Nanobody variants against a Leptotrichia thioredoxin

The target was thioredoxin from an unclassified Leptotrichia.

Target sequence: MGELINYNGEGFLNEMLAEDSITLVDFSAIWCGPCQMLKPVLEEVAKTTDYKVIKVDVDQSGDLAVEYEIRSVPTIIVFKNGKQEDRLTGFMTKDEIIQKVNKYL

Starting nanobody, numbered sequentially rather than by an antibody scheme: EVQLVESGGGLVQAGGSLGLSCSASGLITDLIVSGWYRQAPGKQREFVARILSGDITDYADTVKGRFTISRDNAKNTVYLQMNSLKPEDTAVYYCSSVDADYRLYWGQGTLVTVSS

This is the structural model for those sequences.
């Protein structure tokens, strides 16, 4: 169990992805209301699951938003073993996130 | 779908000025945030400036006092006036916009080279 990790632009995101488990990468922005509502939900997911949870600010890391073809915020990319498995867009609750992600365990 | 096209890039001497434009076209409903980012060779794309509803502006610390963002809503155009340019301002400058559904749009980029 862990905490929400803020990607600060140092290093490569793909090297931060968990091996043999799920990583959730949330693309968000401070000016985005739904993103701010999602933040405490993701903090709880990080504390109560084995998922690694990383937040990427599209203002600070616009190249990642382009690289991963982020078309809206918030967008959570679900990674397993370094590969993208799914994308979740918009606000959702902890239970909704866990339900959608559990199919990739 | 919104399409963004940057223009105004080029070569300029250190200490000089350059104005960038970003024209938005397509099915434009409401753009709630527009802004500029830049990417220097070998570096990640970084925030430069943004303008929100109500003409509220925000700037990266490295450009405050030298760069000014503005817009003309009648023309769906966002401007970046760059003054007192330094060699470290050399980068590809990208326009971005966000609509009311929080969809992100990026331009293709325009190169600015500041020579010493």

All structures and effects on binding were computational predictions, and none was measured.

For R50H, binding was predicted to fall below that of the starting design, which remained the parent. Arg50, in the binder's CDR2, had formed a salt bridge with target Asp59 and rested against target Trp31. Histidine is shorter and mostly uncharged, so it probably could not replace that charge pair. The variant had no reliable placement on the target from which to read new contacts.

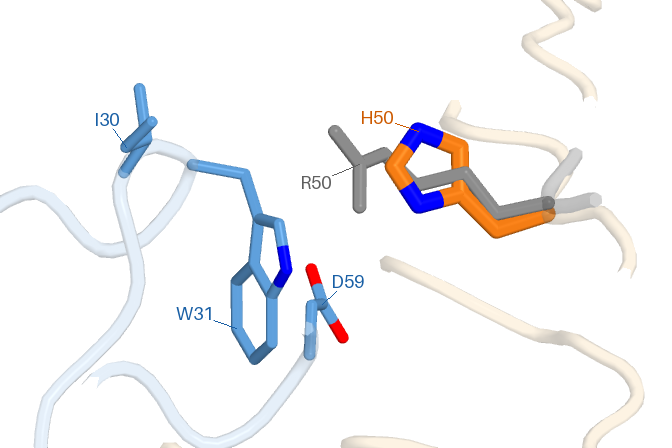
R50H beside target Ile30, Trp31 and Asp59, with the old side chain in gray, the new one in orange and target residues in blue. Dashes in these pictures mark polar contacts in a single prediction; some don't hold up in repeat predictions, and the text doesn't count them.

Carrying R103A/L104I in CDR3, the binder was expected to bind about as well as the parent, and the edits were not kept. Alanine at 103 only grazed target Arg71 and Ser72, as arginine had. Ile104 preserved the main-chain hydrogen bond to target Arg71 but lay against Ser72 and Val73, whereas leucine had met Trp31 and Val73. Binder Trp106 also lost its contact with target Val66. This patch seemed to tolerate some rearrangement of its packing.

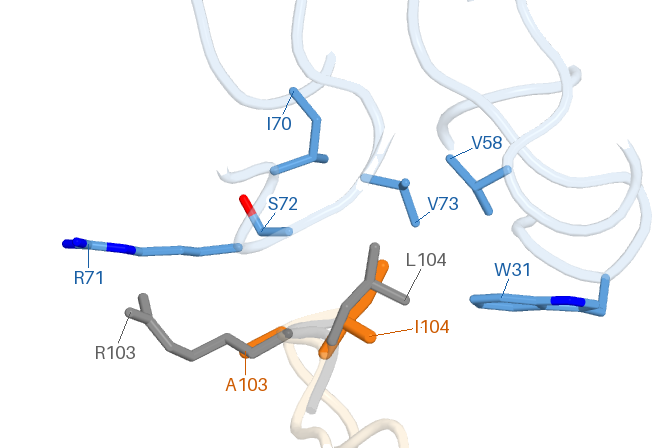
R103A/L104I near target Trp31, Arg71, Ser72 and Val73.

Y102L in CDR3 was predicted to disfavor binding and was set aside. Tyr102 had covered target Cys32, Pro34 and Val73 while its backbone hydrogen-bonded to that of Val73. With leucine, the binding position became uncertain. Leucine is hydrophobic and offers the same backbone groups, which suggested that this surface needed something more specific from the tyrosine side chain.

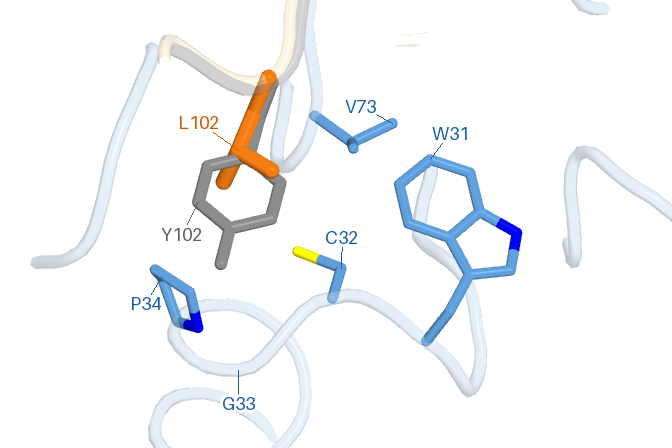
Y102L with target Trp31, Cys32, Pro34 and Val73.

Grafting A100D onto the parent left its modelled grip about the same, so alanine stayed. Although binder position 100 lay in CDR3, neither residue made a lasting contact with the target. The added negative charge apparently had little nearby to attract or repel.

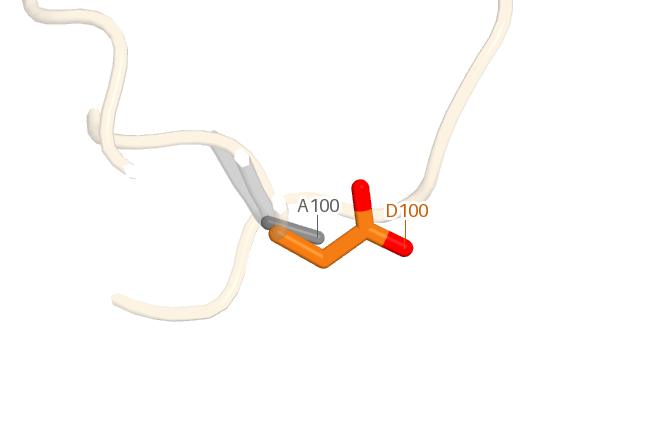
A100D, with no target residue close enough to be drawn.

For R50K/Y102M, computed binding fell, and the parent was retained. The edits replaced both the arginine paired with target Asp59 and the ring lying over target Cys32, Pro34 and Val73, and no dependable complex emerged. Lysine keeps the charge but lacks arginine's forked hydrogen-bonding group, while methionine is a flexible substitute for a rigid ring. Either change could have caused the loss.

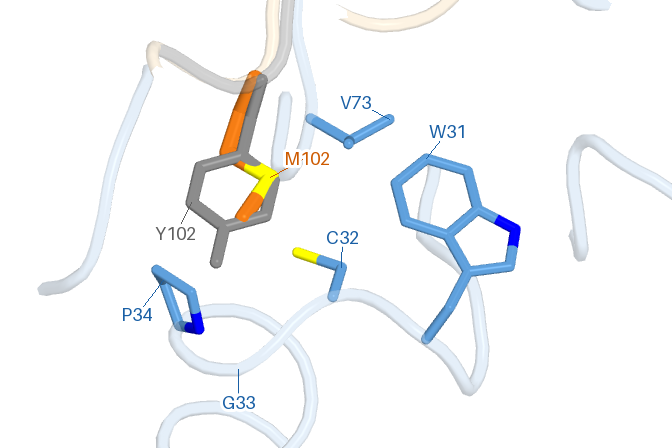
The Y102M edit near target Trp31, Cys32, Pro34 and Val73.

With G54D/D55G, the binder was predicted to bind much like the parent, and the swap was not adopted. It moved an aspartate one step along CDR2, between positions that had no steady contact with the target before or after.

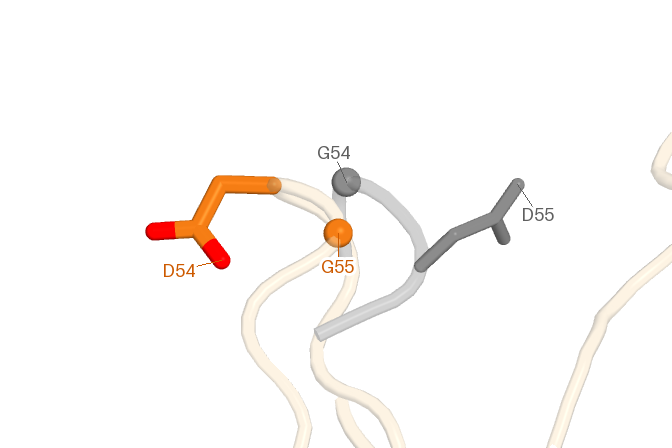
G54D/D55G, with no target residue within drawing distance.

L104R in CDR3 disfavored binding in the prediction and was dropped. Leu104 had sat against target Trp31 and Val73, with a main-chain hydrogen bond to Arg71. The arginine variant could not be placed with confidence. Putting a charge against two nonpolar side chains, close to a target arginine, was a plausible cause, and would explain why isoleucine had been tolerated here.

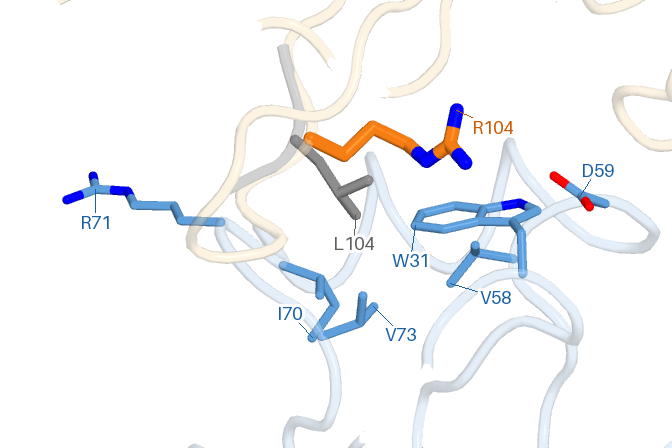
L104R laid onto the parent's pose, among target Trp31, Val58, Asp59, Ile70, Arg71 and Val73.

Introducing Y102R greatly loosened the predicted grip, so the parent kept its tyrosine. No trustworthy arrangement replaced the old contacts with target Cys32, Pro34 and Val73. Those largely nonpolar residues offer little to compensate for burying a charge, which probably made arginine a poorer substitute than leucine.

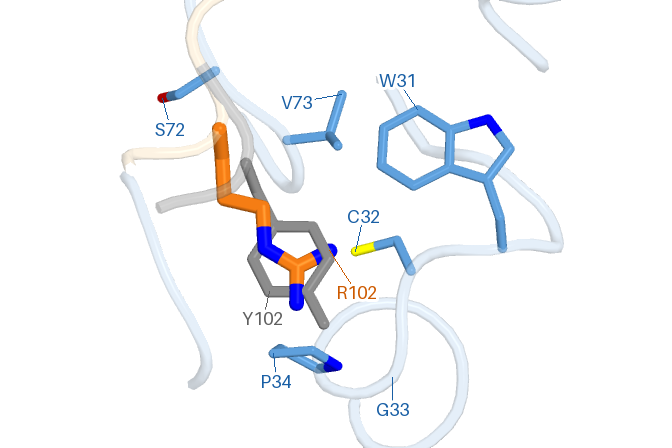
Y102R beside target Cys32, Pro34, Ser72 and Val73.

For R50K/R103G, binding was expected to fall sharply, and both edits were discarded. The complex was too uncertain to show whether Lys50 still reached target Asp59. Binder Arg103 had only brushed the target, but glycine could have made CDR3 more flexible between the contacts at 102 and 104. Lysine at 50 had now appeared in two losing variants, though in neither was it tested alone.

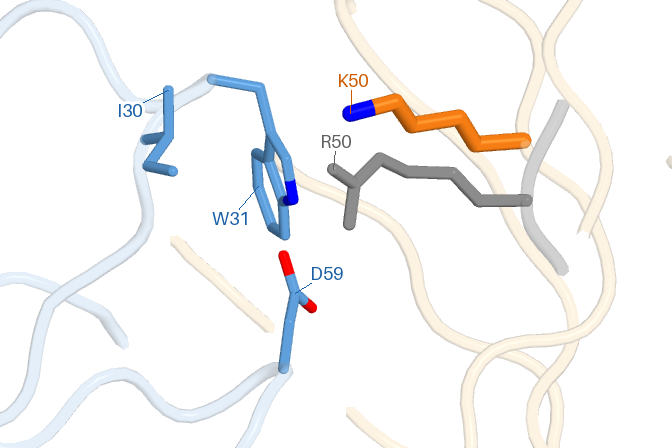
The R50K edit with target Ile30, Trp31 and Asp59.

Carrying V98I/Y102F in CDR3, the binder was predicted to bind worse than the parent, which stayed in place. Val98 had touched target Trp31, next to the patch covered by binder Tyr102. The edits merely added a carbon at one site and removed a hydroxyl at the other, yet the binder no longer had a well-defined position. Crowding at 98 or a role for the hydroxyl might have been responsible, but the contacts did not settle it.

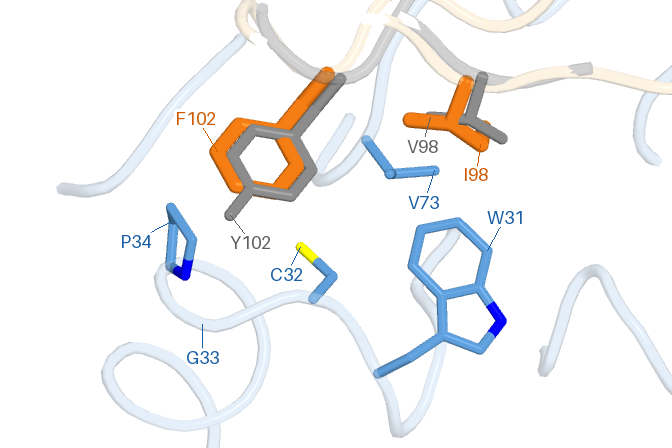
V98I/Y102F near target Trp31, Cys32, Pro34 and Val73.

V98L/Y102V, at the same two positions, was computed to strongly disfavor binding and was not kept. No reliable new contacts could be assigned. Valine at 102 was probably too small to span target Cys32, Pro34 and Val73, and leucine at 98 may have fitted differently against target Trp31. Their shares of the loss could not be separated.

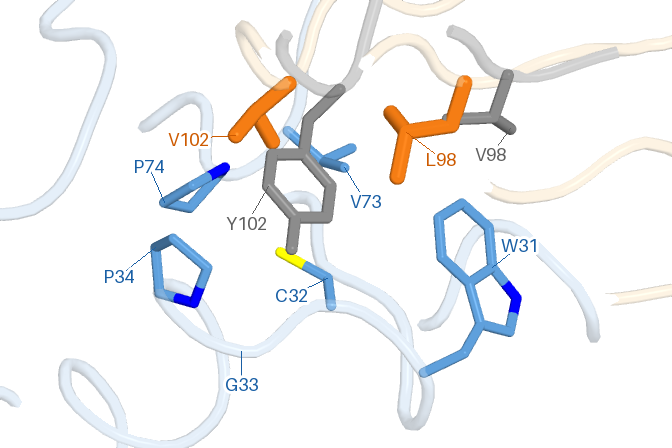
V98L/Y102V with target Trp31, Cys32, Pro34, Val73 and Pro74.

Grafting V33L onto the parent improved its predicted grip, and this variant became the new parent. In CDR1, both valine and leucine leaned on target Trp31, but the longer leucine could plausibly cover more of the indole ring. Two hydrogen bonds also appeared in the binder's framework, one from Gln44 to target Ser61 and one between the backbones of Arg45 and target Gly62. The edit may therefore have helped the whole binder settle against the target.

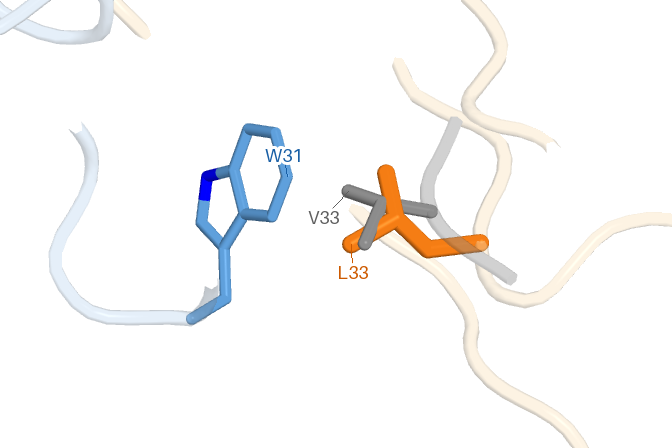
V33L next to target Trp31.

For Y102D, modelled binding fell far below that of the Leu33 parent, and the edit was rejected. In that parent, Tyr102 touched target Trp31 as well as Cys32, Pro34 and Val73. The aspartate variant found no dependable position. A short, charged side chain would give up most of that coverage and be costly to bury, and charges of both signs had now fared very badly here.

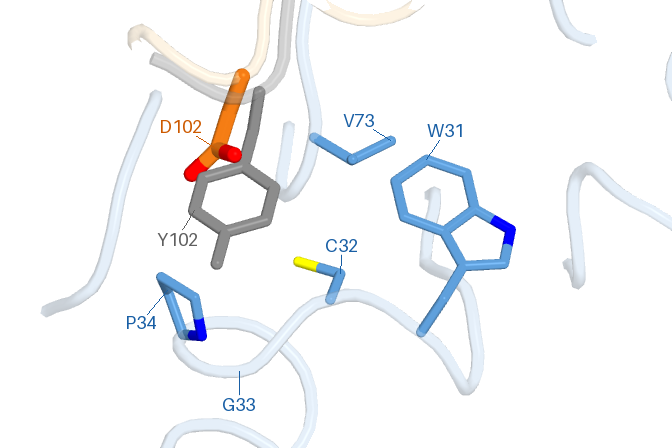
Y102D laid onto the parent's pose, near target Trp31, Cys32, Pro34 and Val73.

With L33V/R50W, the binder was expected to bind far worse than the parent, and neither edit was carried forward. One undid the earlier gain beside target Trp31, while the other put a bulky neutral ring in place of the salt bridge to target Asp59. The resulting complex was uncertain. Since the starting design had adopted a defined position with Val33, tryptophan probably added to the cost of the reversion.

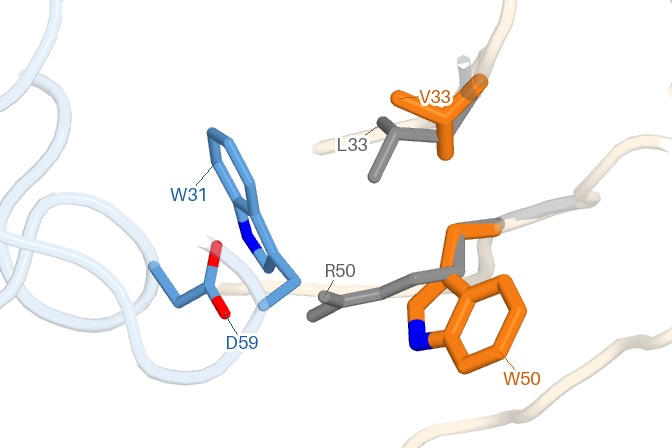
L33V/R50W laid onto the parent's pose, with target Trp31 and Asp59.

L33F/S34T in CDR1 strongly favored predicted binding, and both edits passed into the new parent. Phe33 lay against target Trp31, as leucine had, but offered a broad aromatic surface to the indole. Neither serine nor threonine at 34 made steady contact, and binder Leu104 lost its packing against target Val73. Phenylalanine was the likelier source of the gain, although an indirect effect of threonine on the loop could not be excluded.

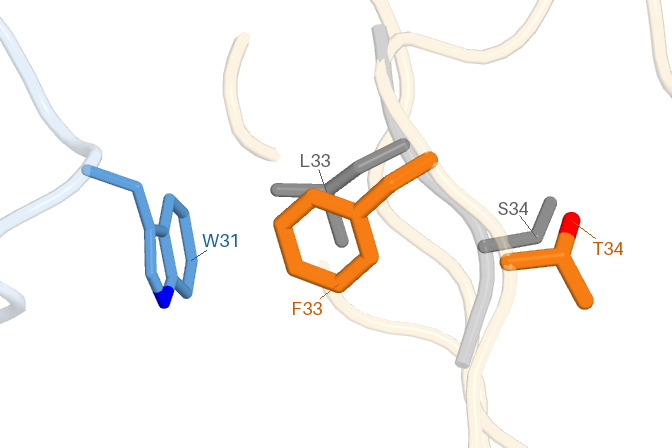
L33F/S34T beside target Trp31.

Adding R50Y to this parent greatly weakened its computed grip, so arginine was retained. Tyrosine could not reproduce the salt bridge to target Asp59, and the variant had no reliable binding position. Even with the improved CDR1, the interface appeared to depend on Arg50.

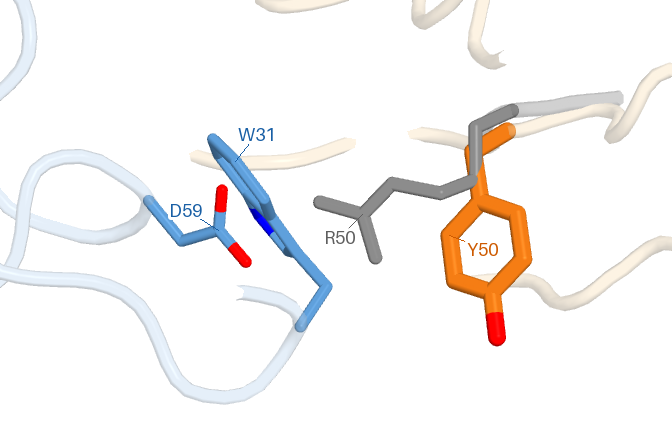
R50Y laid onto the parent's pose, near target Trp31 and Asp59.

For F33V, binding was predicted to drop steeply, and the parent stood. Valine still touched target Trp31, but binder Gln44 lost its hydrogen bond and packing with target Ser61, and binder Arg45 lost its main-chain bond to target Gly62. New packing of binder Leu104 against target Arg71 and Ser72 did not compensate. Because Thr34 remained, this variant isolated a large advantage of phenylalanine over valine.

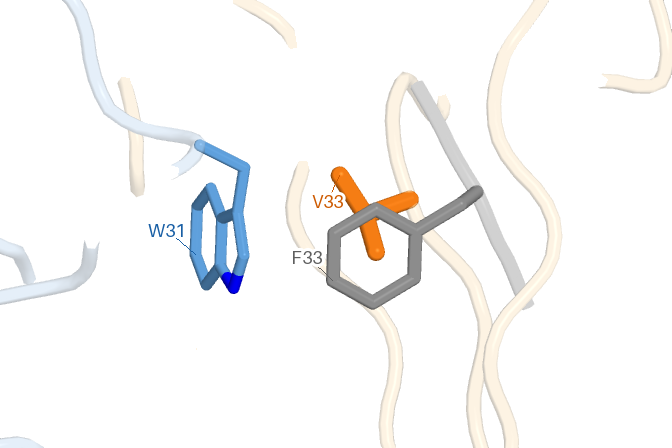
F33V with target Trp31.

Carrying R103N, the binder was expected to bind about like the parent, and the edit was not taken up. Asparagine skimmed target Arg71 and Ser72 just as arginine had. Together with the earlier alanine variant, this suggested that neither length nor positive charge mattered much at binder position 103.

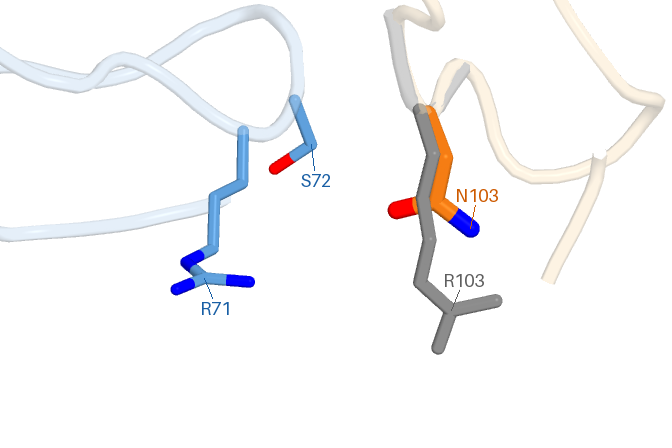
R103N near target Arg71 and Ser72.

F33G in CDR1 heavily disfavored binding in the prediction and was discarded. Without a side chain, position 33 lost its steady contact with target Trp31. Binder Gln44 again parted from target Ser61, and binder Arg45 lost a backbone hydrogen bond to target Asp63. As with valine, shrinking this residue disturbed the framework contacts, suggesting that the ring helped hold the binder's orientation.

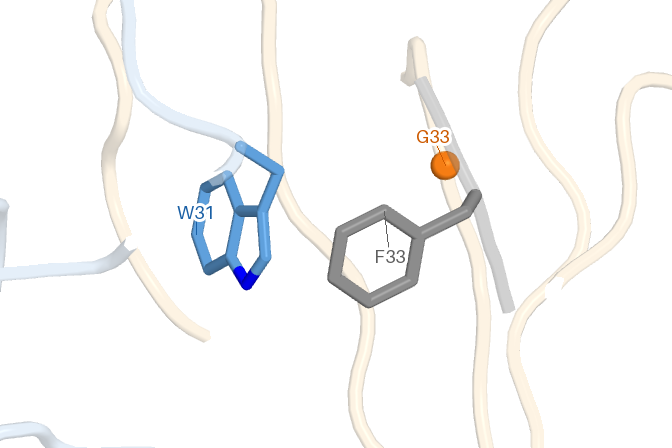
F33G beside target Trp31.

The best design overall was the starting nanobody with V33F/S34T. Its predicted binding was far better than that of the start, and its interface was modelled with confidence.

Final sequence: EVQLVESGGGLVQAGGSLGLSCSASGLITDLIFTGWYRQAPGKQREFVARILSGDITDYADTVKGRFTISRDNAKNTVYLQMNSLKPEDTAVYYCSSVDADYRLYWGQGTLVTVSS

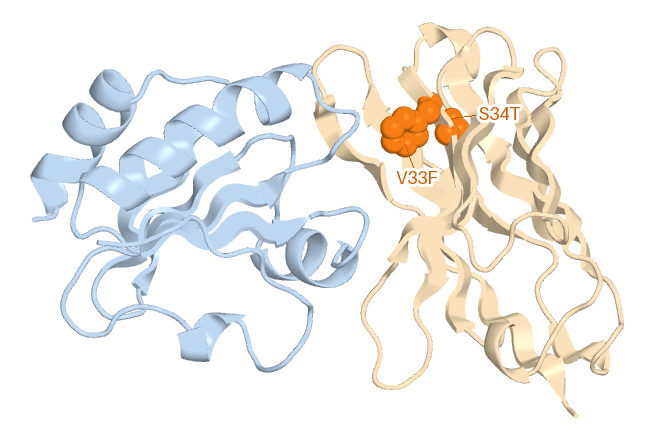
The whole final complex, with the target in pale blue, the binder in pale orange and the side chains changed by V33F/S34T as orange spheres.

The predictions favored a binder that surrounded target Trp31 with hydrophobic side chains, supplied here by Phe33, Val98, Tyr102 and Leu104. Binder position 33 rewarded size: leucine beat valine, and phenylalanine, accompanied by Thr34, did best. Position 102 favored tyrosine, which also covered target Cys32, Pro34 and Val73. Every variant replacing it lost ground, including the one with phenylalanine, although that carried a second edit. Position 104 suited a branched nonpolar residue, and the backbones of 102 and 104 bonded to those of target Val73 and Arg71, respectively. Val98 was changed only together with Tyr102, so its own tolerance remained unknown.

On the polar side, the predictions favored arginine at binder position 50, paired with target Asp59. The same aspartate made hydrogen bonds with binder Tyr37 and the backbone of Phe47. Framework residues Gln44, Arg45 and Trp106 extended the interface across target Ser61, Gly62, Asp63 and Val66, but no framework position was tested by an edit.

The changes to avoid, by these predictions, were a small residue at binder position 33, a charge at 102 or 104, and replacement of Arg50 or Tyr102. The edits at 54, 55 and 100, and alanine or asparagine at 103, made little difference, so those positions looked open to variation but offered no predicted gain.